What favors a binder against an EfeO-type cupredoxin-like protein: worked trials on a three-helix minibinder

The target is the EfeO-type cupredoxin-like domain-containing protein from Pseudomonadota bacterium.

Target sequence: MKRGKIYMVLASSLYLAACGAGEDGFVEPTGNRLAEISAIVEAVDWSNAEERTVVLDEFNFTPANLTFKINQPYELTLSNGGGVGHNFVSSAFFDSIAVKGLVFADGEVNLPLLESVALETGESKILIFVPLTAGTFPLVCDQPLHETFGMEGMITIE

Starting binder, the first template: GIVDELEEEMEAFVEEYPDASPEEFDRAFDRIARRLLKNVPPSEQRRFKKLFMAIYLRLKRERERRRRRRQ

Structure prediction before any mutation:
Amino acid sequence: MKRGKIYMVLASSLYLAACGAGEDGFVEPTGNRLAEISAIVEAVDWSNAEERTVVLDEFNFTPANLTFKINQPYELTLSNGGGVGHNFVSSAFFDSIAVKGLVFADGEVNLPLLESVALETGESKILIFVPLTAGTFPLVCDQPLHETFGMEGMITIE
Amino acid sequence: GIVDELEEEMEAFVEEYPDASPEEFDRAFDRIARRLLKNVPPSEQRRFKKLFMAIYLRLKRERERRRRRRQ
């Protein structure tokens, strides 16, 4: 019988605060994809980029519904204000945009091919991109049980 | 309360199905957690979800230790 062990582990439940995010979801380039993205990014006037913010916590994206205009460049700040790691996951959305860069506190990745962005507690990253294809795309956090607890949203490009 | 119910139901699951796959364990936890959270007021949802997550992580860790001891 393991009943007593269950209660004992519950008393030490502060482990939730140590649950880390995964890693950024980089995709291997295929064919001419990177060259196509590079050419698109080079043609954009990034001085027109619109600033947006999404806050991640337990268990929400705020806002949960994001709308972007096709061909309008953006600087999207993703901030984890929660006590555990969170991931911004939307492979179909990432397939529908051209990413100029992903900016961290101590660096930047140029022209990344992504399917997700990972954020540890207190971390912020800036996604610099231009939407290419209209559509509606699901957004989730893929940490265990986070989607089950309602950590989901929707991204629209129009 | 519902924390005690979650722990009791998950311990019963683990005892009845000691060789359940990680996927089967996750589905059992998900089903029980959804049911127990259904009537929790919105103002308490965040607190109980955090408690449930802590229990999930502990039980996954204990299950791995038990499987290693049996091998």

All structures and all binding outcomes below are computed, and nothing here has been measured.

Trial 1. Two mutations are made together in helix 3 of the binder, Met53Gln and Leu57Glu. How does the pair compare with the template?

Prediction: the pair ranks better. In the template, binder Met53 lies against target Leu145 and Phe149, and Leu57 rests on target Cys19. In the new model the binder shifts its pose. Gln53 hydrogen-bonds to the backbone of target Pro144, Glu57 has no lasting contact, and binder Lys50 now also reaches target Phe59. A polar side chain at 53 can use a backbone partner that methionine cannot, which may help, but the two mutations are not separated. Both enter the template.

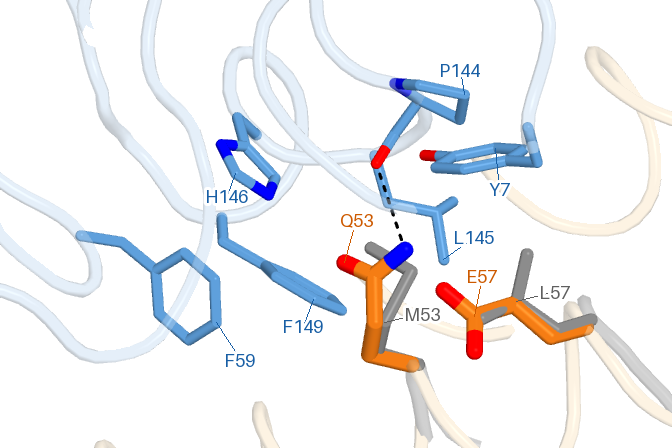
Met53Gln and Leu57Glu, with the old side chains in gray, the new ones in orange, and target residues Tyr7, Phe59, Pro144, Leu145, His146 and Phe149 in blue. These views use one predicted model apiece and draw its polar contacts as dashes; the text follows the consensus of the predictions, so the two can differ.

Trial 2. Three mutations come next: Ala33Val in helix 2, with Lys49Ala and Tyr56Asp in helix 3. Does the new template tolerate them?

Prediction: no, the variant ranks far worse. In the template, Lys49 lies along target Phe59 and Phe149 and hydrogen-bonds to the backbone of Phe149, while Tyr56 covers target Pro144 and Leu145. Ala33 makes no steady contact. The variant gives no reliable arrangement of the complex, so its new contacts cannot be read. Alanine is too short to replace lysine's reach and has no polar group in its side chain, and aspartate lacks tyrosine's aromatic ring; either loss could matter, and the trial cannot say which does. The template is unchanged.

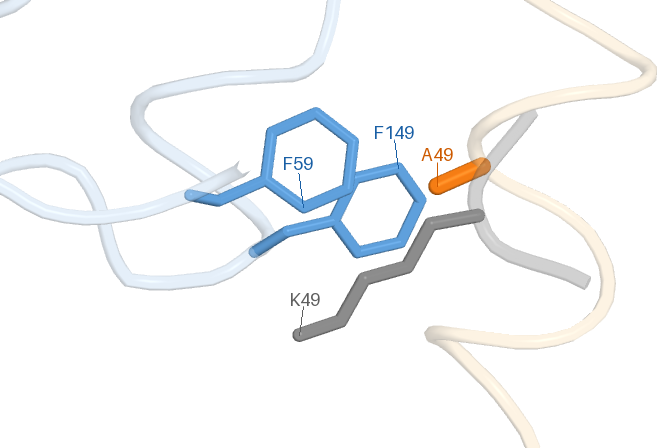
Lys49Ala, shown with target residues Phe59 and Phe149.

Trial 3. Ala33Leu and Leu37Tyr in helix 2 are combined with Lys49Phe in helix 3. Can larger or aromatic side chains serve at these positions?

Prediction: this combination is strongly disfavored by the calculation. Leu37 sits against target Phe149 in the template, next to the contacts already described for Lys49. Once more the model does not settle into a trustworthy complex, so where the new side chains go is unknown. Phenylalanine could still meet the target's aromatic residues, but it cannot supply lysine's hydrogen bond, which is one possible reason among three mutations. The template stays as it is.

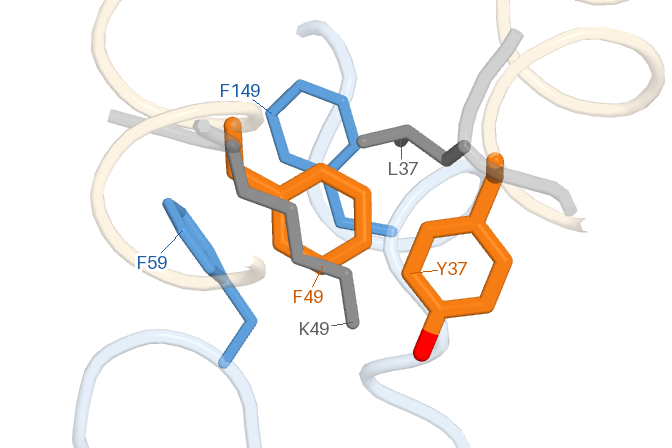
Lys49Phe and Leu37Tyr, with the variant laid onto the earlier design's pose and target residues Phe59 and Phe149 drawn.

Trial 4. Asp30Glu is a single mutation in helix 2. It keeps the negative charge and lengthens the side chain. What does the extra length do?

Prediction: the mutation is beneficial. Asp30 touches target Thr148 and hydrogen-bonds to it. Glu30 still touches Thr148, without that hydrogen bond in this model, and also reaches target Leu145. Elsewhere, Lys50 loses its contact with target Phe59. The longer side chain probably gains by spanning two target residues. Since this mutation is tested alone, the improvement belongs to it, and Glu30 joins the template.

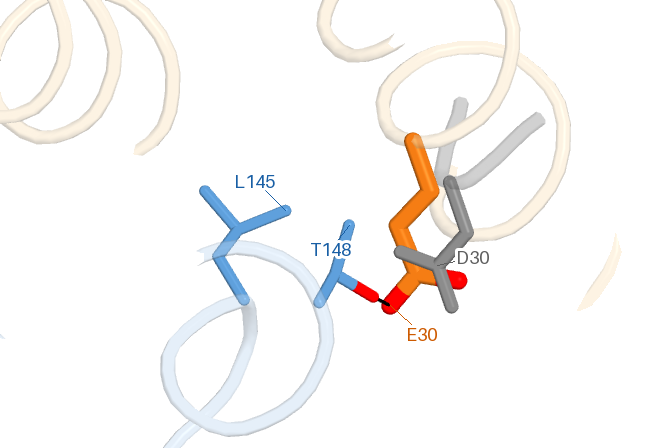
Asp30Glu, shown with target residues Leu145 and Thr148.

Trial 5. Arg46Gln, in helix 3, removes a positive charge and keeps a polar side chain. Is the charge needed?

Prediction: the mutation is neutral. Arg46 forms a salt bridge with target Asp57 and hydrogen-bonds to the backbone of target Glu58. Gln46 gives up the salt bridge but keeps the backbone hydrogen bond. The retained bond may be why so little changes, and the salt bridge appears to add little to the ranking. Arg46 remains in the template.

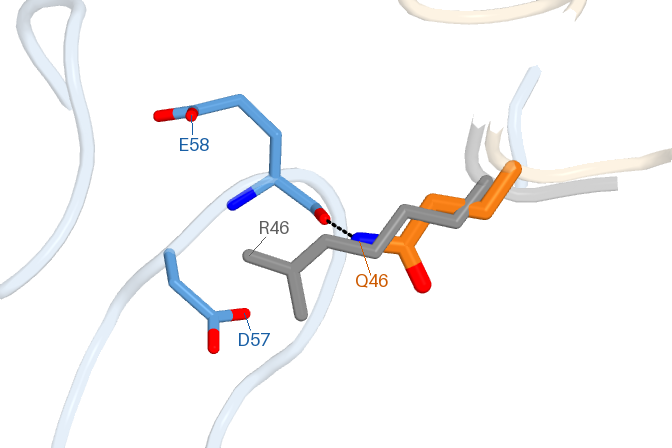
Arg46Gln, shown with target residues Asp57 and Glu58.

Trial 6. Three mutations are made at once: Phe29Ala in helix 2, and Arg46His and Arg63His in helix 3. What is the net effect?

Prediction: the trio is predicted to bind better. Phe29 lies on target Leu145, whereas Ala29 only grazes it. His46 merely brushes target Glu58, losing both the salt bridge and the hydrogen bond of Arg46. Position 63 has no steady contact either way. In compensation, binder Asp26 now meets target Pro144 and Phe52 meets target Phe149, although Glu30 loses its contact with Thr148. The smaller alanine may let neighboring parts of the binder come closer, but the credit cannot be divided. All three mutations are carried forward.

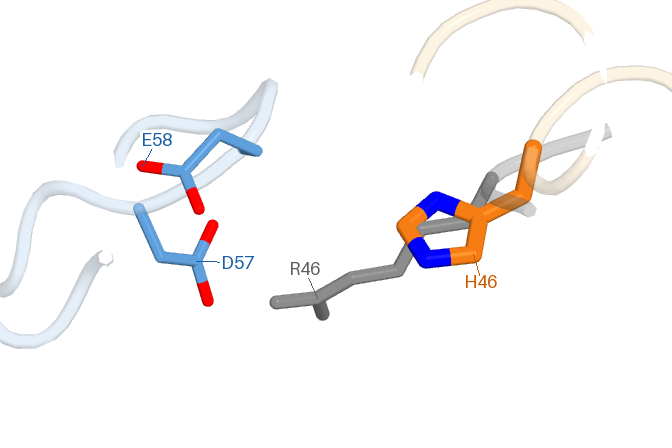
Arg46His, shown with target residues Asp57 and Glu58.

Trial 7. Lys50Asp, in helix 3, swaps a positive side chain for a negative one. How does the interface take the reversal?

Prediction: it ranks worse. In the current template Lys50 has only a light contact with target Phe59. Asp50 touches both Phe59 and target Glu58, just as lightly. The count of neighbors rises, but one of them is acidic, so repulsion between like charges is a plausible cause. Lys50 is kept.

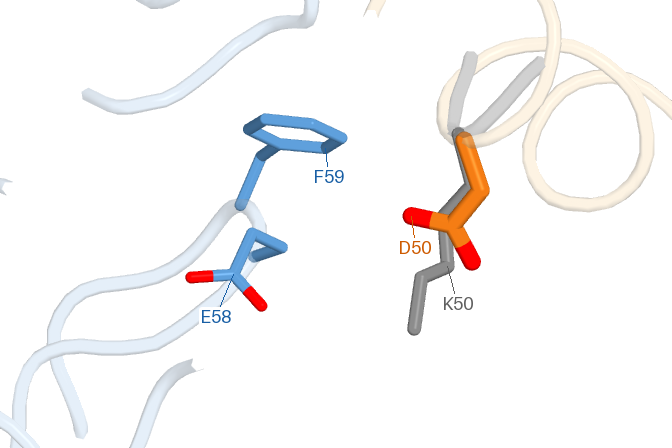
Lys50Asp, shown with target residues Glu58 and Phe59.

Trial 8. Three helix 3 mutations are combined: His46Gln, Lys50Leu and Ile55Leu. Do they improve on the template?

Prediction: yes, the combination is favored by the calculation. Gln46 hydrogen-bonds to the backbone of target Glu58, where His46 only brushed that residue. Leu50 rests against Glu58 in place of lysine's faint contact with Phe59. Position 55 has no steady contact before or after. Glu30 also gains a hydrogen bond to target Thr148, and Phe52 reaches target Leu145. The recovered backbone hydrogen bond is a reasonable explanation, though the three mutations are not tested apart. All of them enter the template.

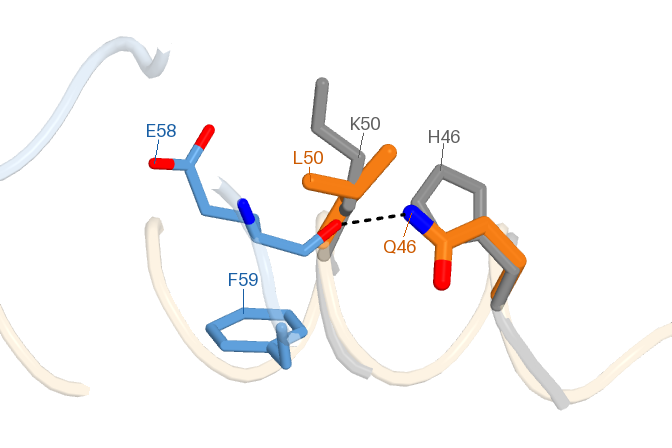
Lys50Leu and His46Gln, shown with target residues Glu58 and Phe59.

Trial 9. Glu16Ser in helix 1 is paired with Gln53Phe in helix 3. Does a large aromatic side chain at 53 pay off?

Prediction: the pair ranks worse. Gln53 now sits against target Phe59 and hydrogen-bonds to target His146. Phe53 touches more of the target, namely Phe59, Val84, Leu145 and His146, but cannot make that side-chain hydrogen bond. Ala33 gains contact with target Phe149, while Glu30 loses its hydrogen bond to Thr148. Position 16 touches nothing steadily. More contact does not bring a better ranking here, perhaps because polar bonds are lost. The template keeps Glu16 and Gln53.

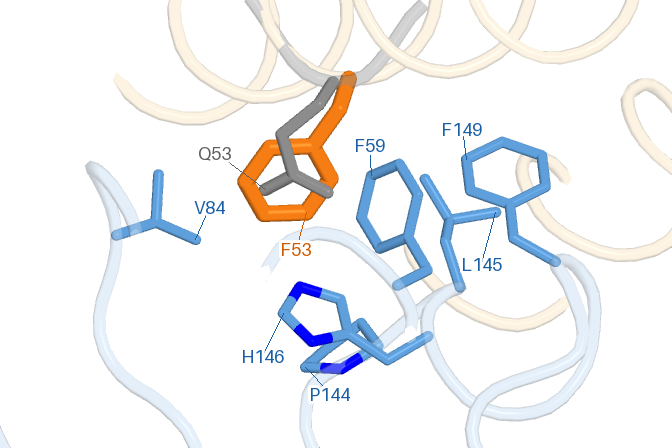
Gln53Phe, shown with target residues Phe59, Val84, Pro144, Leu145, His146 and Phe149.

Trial 10. Arg34Thr and Leu37His in helix 2 are made together with Lys49Ile in helix 3. What happens when all three change?

Prediction: the variant ranks far worse. Arg34 touches target Thr148 and hydrogen-bonds to it, Leu37 lies against target Phe149, and Lys49 holds its place between Phe59 and Phe149 with its backbone hydrogen bond. The calculation finds no dependable complex for the variant, so none of the replacements can be placed. Isoleucine cannot make lysine's hydrogen bond, and threonine is much shorter than arginine, but the blame cannot be assigned. None of the three is kept.

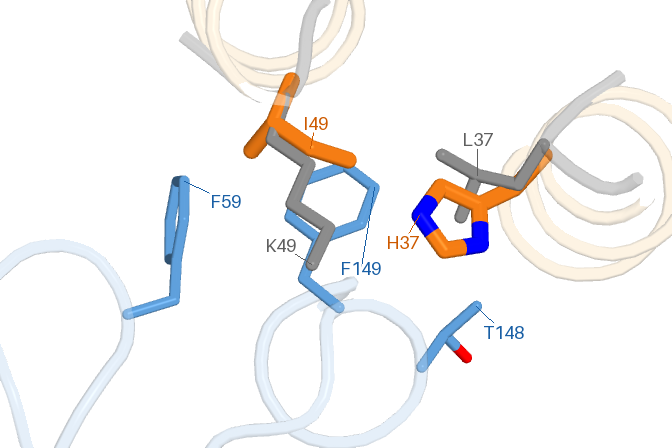
Lys49Ile and Leu37His, with the variant laid onto the earlier design's pose and target residues Phe59, Thr148 and Phe149 drawn.

Trial 11. Glu30Val and Arg34Lys in helix 2 are joined by Phe52Gln in helix 3. How much does this set cost or gain?

Prediction: the set is neutral. Glu30 contacts target Leu145, hydrogen-bonds to its backbone, and also hydrogen-bonds to Thr148; Val30 only skims both residues. Lys34 stays against Thr148 without arginine's hydrogen bond. Gln52 keeps the contacts of Phe52 with Leu145 and Phe149, and Ala29 gains one with Leu145. The contacts do not explain why losing several hydrogen bonds leaves the ranking level. The template stands.

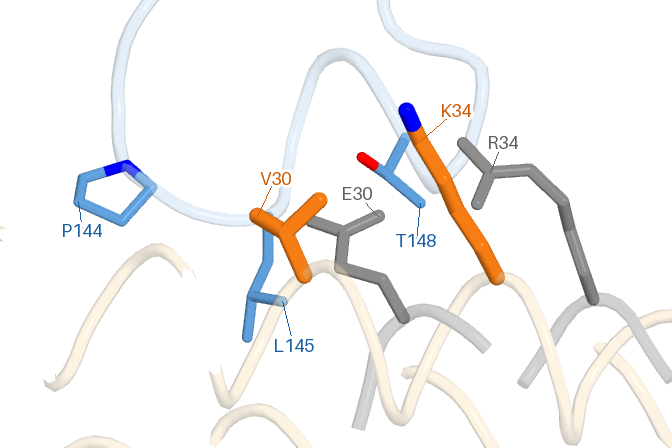
Glu30Val and Arg34Lys, shown with target residues Pro144, Leu145 and Thr148.

Trial 12. Ala33Val in helix 2 is combined with Gln46Asp and Lys49Phe in helix 3. Is this a better way to fill the site?

Prediction: the combination is disfavored. Val33 gains a firmer contact with target Leu145, and Phe49 still covers Phe59 and Phe149. However, Phe49 lacks lysine's hydrogen bond to the Phe149 backbone, and Asp46 loses glutamine's bond to the Glu58 backbone. Leu37 also leaves Phe149, and Phe52 leaves Leu145. The lost hydrogen bonds probably outweigh the added hydrophobic contact, although no single mutation can be held responsible. The template is retained.

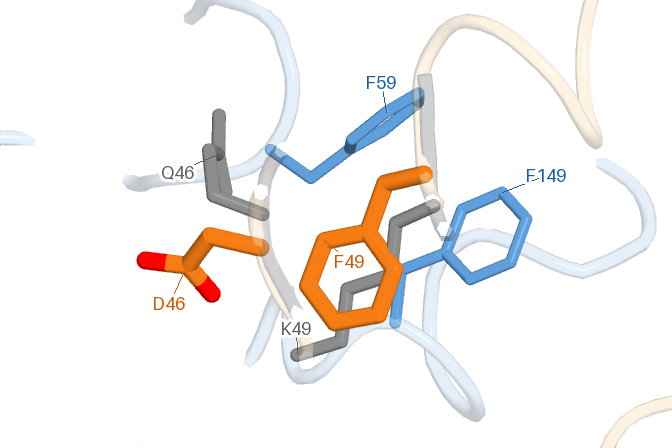
Lys49Phe and Gln46Asp, with the old binder laid onto the new pose and target residues Phe59 and Phe149 drawn.

Trial 13. Val14Ser is a single mutation in helix 1. Does it matter to binding?

Prediction: it ranks about the same. Neither side chain has a steady target contact, which fits the result. Glu30 loses its hydrogen bond to Thr148 in this model, with no visible penalty. Val14 stays.

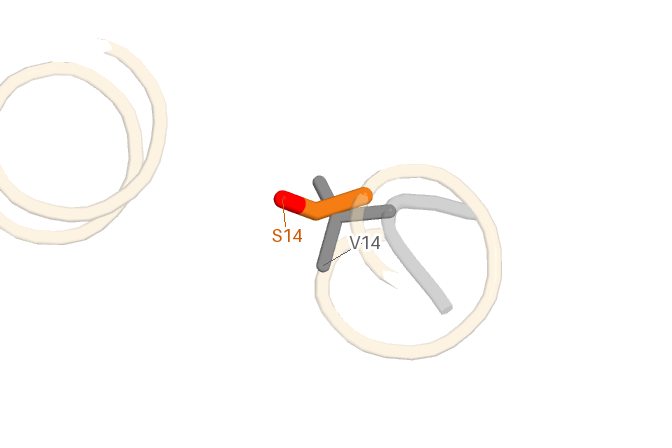
Val14Ser, with no target residue close enough to be drawn.

Trial 14. Glu8Arg and Glu15Asp in helix 1 accompany Arg34Lys in helix 2. Is there a net change?

Prediction: essentially none. Positions 8 and 15 have no steady contact before or after. Lys34 only grazes target Thr148, where Arg34 makes a fuller contact and a hydrogen bond. Lysine keeps the positive charge, which may be enough here. The template does not change.

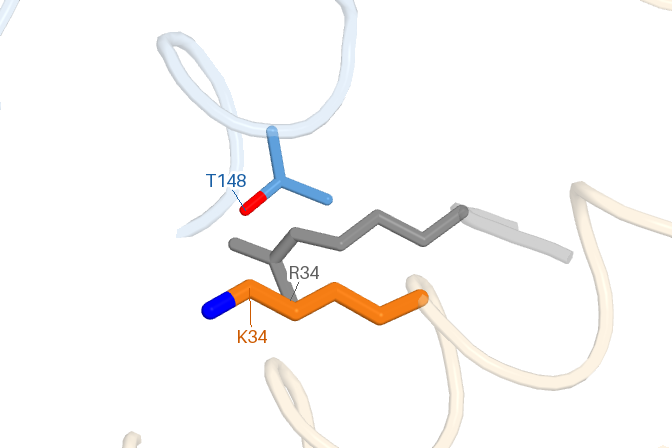
Arg34Lys, shown with target residue Thr148.

Trial 15. Glu15Asp in helix 1 is paired with Phe52Gly in helix 3, which removes a whole aromatic side chain. How severe is the effect?

Prediction: the pair is neutral. Phe52 touches target Leu145 and Phe149; Gly52 touches nothing steadily. Leu37 also loses Phe149, and Glu30 its hydrogen bond to Thr148. These losses would suggest a penalty, and the contacts do not explain its absence. Phe52 remains.

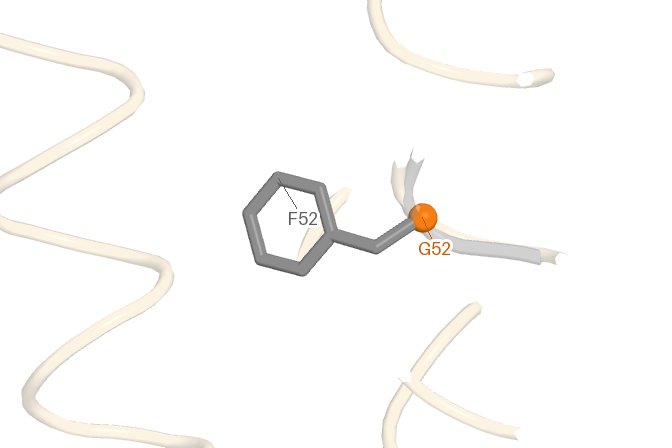
Phe52Gly, with the old binder laid onto the new pose and no target residue close enough to be drawn.

Trial 16. Arg61Ala removes a positive charge from helix 3. Does the ranking respond?

Prediction: it hardly moves. Neither Arg61 nor Ala61 has a steady target contact, so a neutral result is unsurprising. The template keeps Arg61.

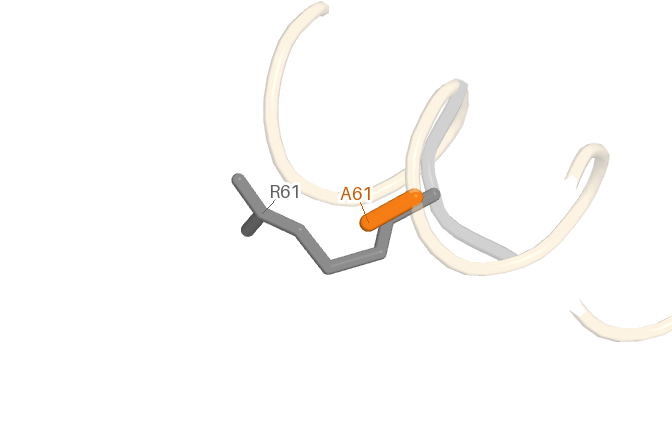
Arg61Ala, with no target residue close enough to be drawn.

Trial 17. Val14Ser in helix 1, Arg27Glu in helix 2 and Arg61Ala in helix 3 are made together. Do they add up to anything?

Prediction: the trio is neutral. None of the three positions has a steady target contact in either model. The pose shifts, for no reason the contacts reveal, yet the ranking holds. The template is unchanged.

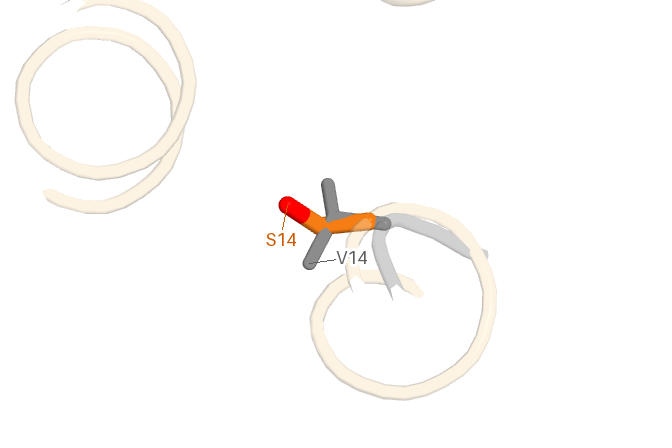
Val14Ser, with the old binder laid onto the new pose and no target residue close enough to be drawn.

Trial 18. Arg34Lys in helix 2 is paired with Arg61Ala in helix 3. Is arginine at 34 worth keeping?

Prediction: the pair ranks about level with the template. Lys34 still lies against target Thr148 but lacks arginine's hydrogen bond, and Glu30 loses its own bond to Thr148. Position 61 remains out of contact. Contact and positive charge at 34 seem sufficient. Neither mutation is adopted.

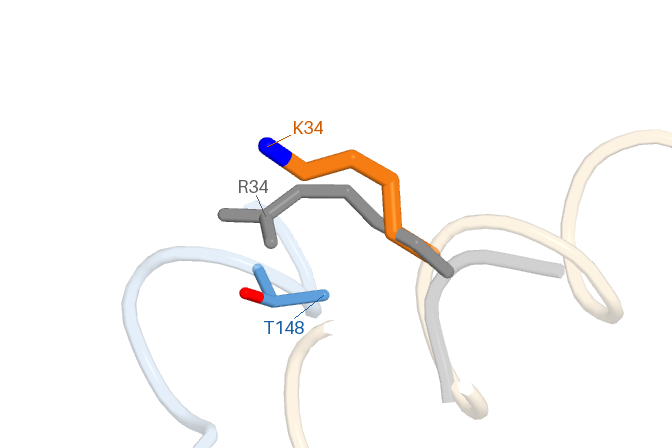
Arg34Lys, shown with target residue Thr148.

The best design overall is the template formed in trial 8, which ranks far better than the starting binder: GIVDELEEEMEAFVEEYPDASPEEFDRAAERIARRLLKNVPPSEQQRFKLLFQALYERLKREHERRRRRRQ

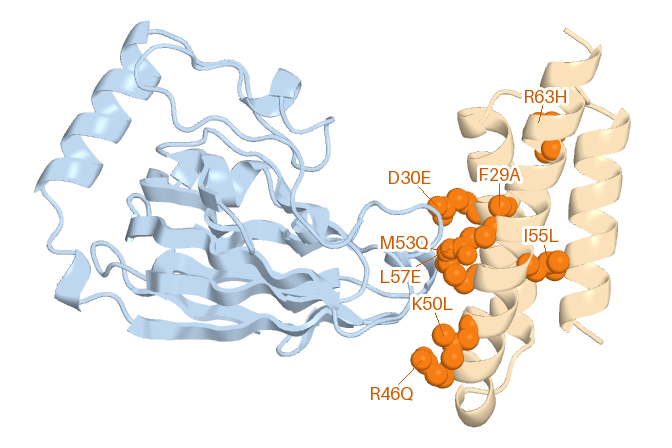
The whole final complex, with the target in pale blue, the binder in pale orange, and the side chains that differ from the start as orange spheres.

What does this target want from a binder? The predictions favor helices 2 and 3 laid over target residues Glu58, Phe59, Pro144, Leu145, His146, Thr148 and Phe149. At 49, keep a lysine that lies along Phe59 and Phe149 and bonds to the Phe149 backbone: alanine, isoleucine and phenylalanine all appear in variants that rank worse, though always beside other mutations. At 46, an uncharged polar side chain such as glutamine suits the Glu58 backbone, and the salt bridge to Asp57 looks dispensable. At 53, glutamine is the better guide than methionine or phenylalanine, with the doubt that each comparison included a second mutation. At 50, avoid aspartate beside acidic Glu58; leucine is acceptable within a winning set. At 30, glutamate beats aspartate, although valine was tolerated in one combination. At 34, lysine can stand in for arginine. Leu37 and Tyr56 supply hydrophobic and aromatic contact, and their replacements appear only in failing combinations, so keeping them is prudent but not proven. Position 52 is more forgiving than its contacts suggest. Mutations at 14 and 61, away from the interface, change little. Above all, added hydrophobic bulk should not be bought with lost hydrogen bonds.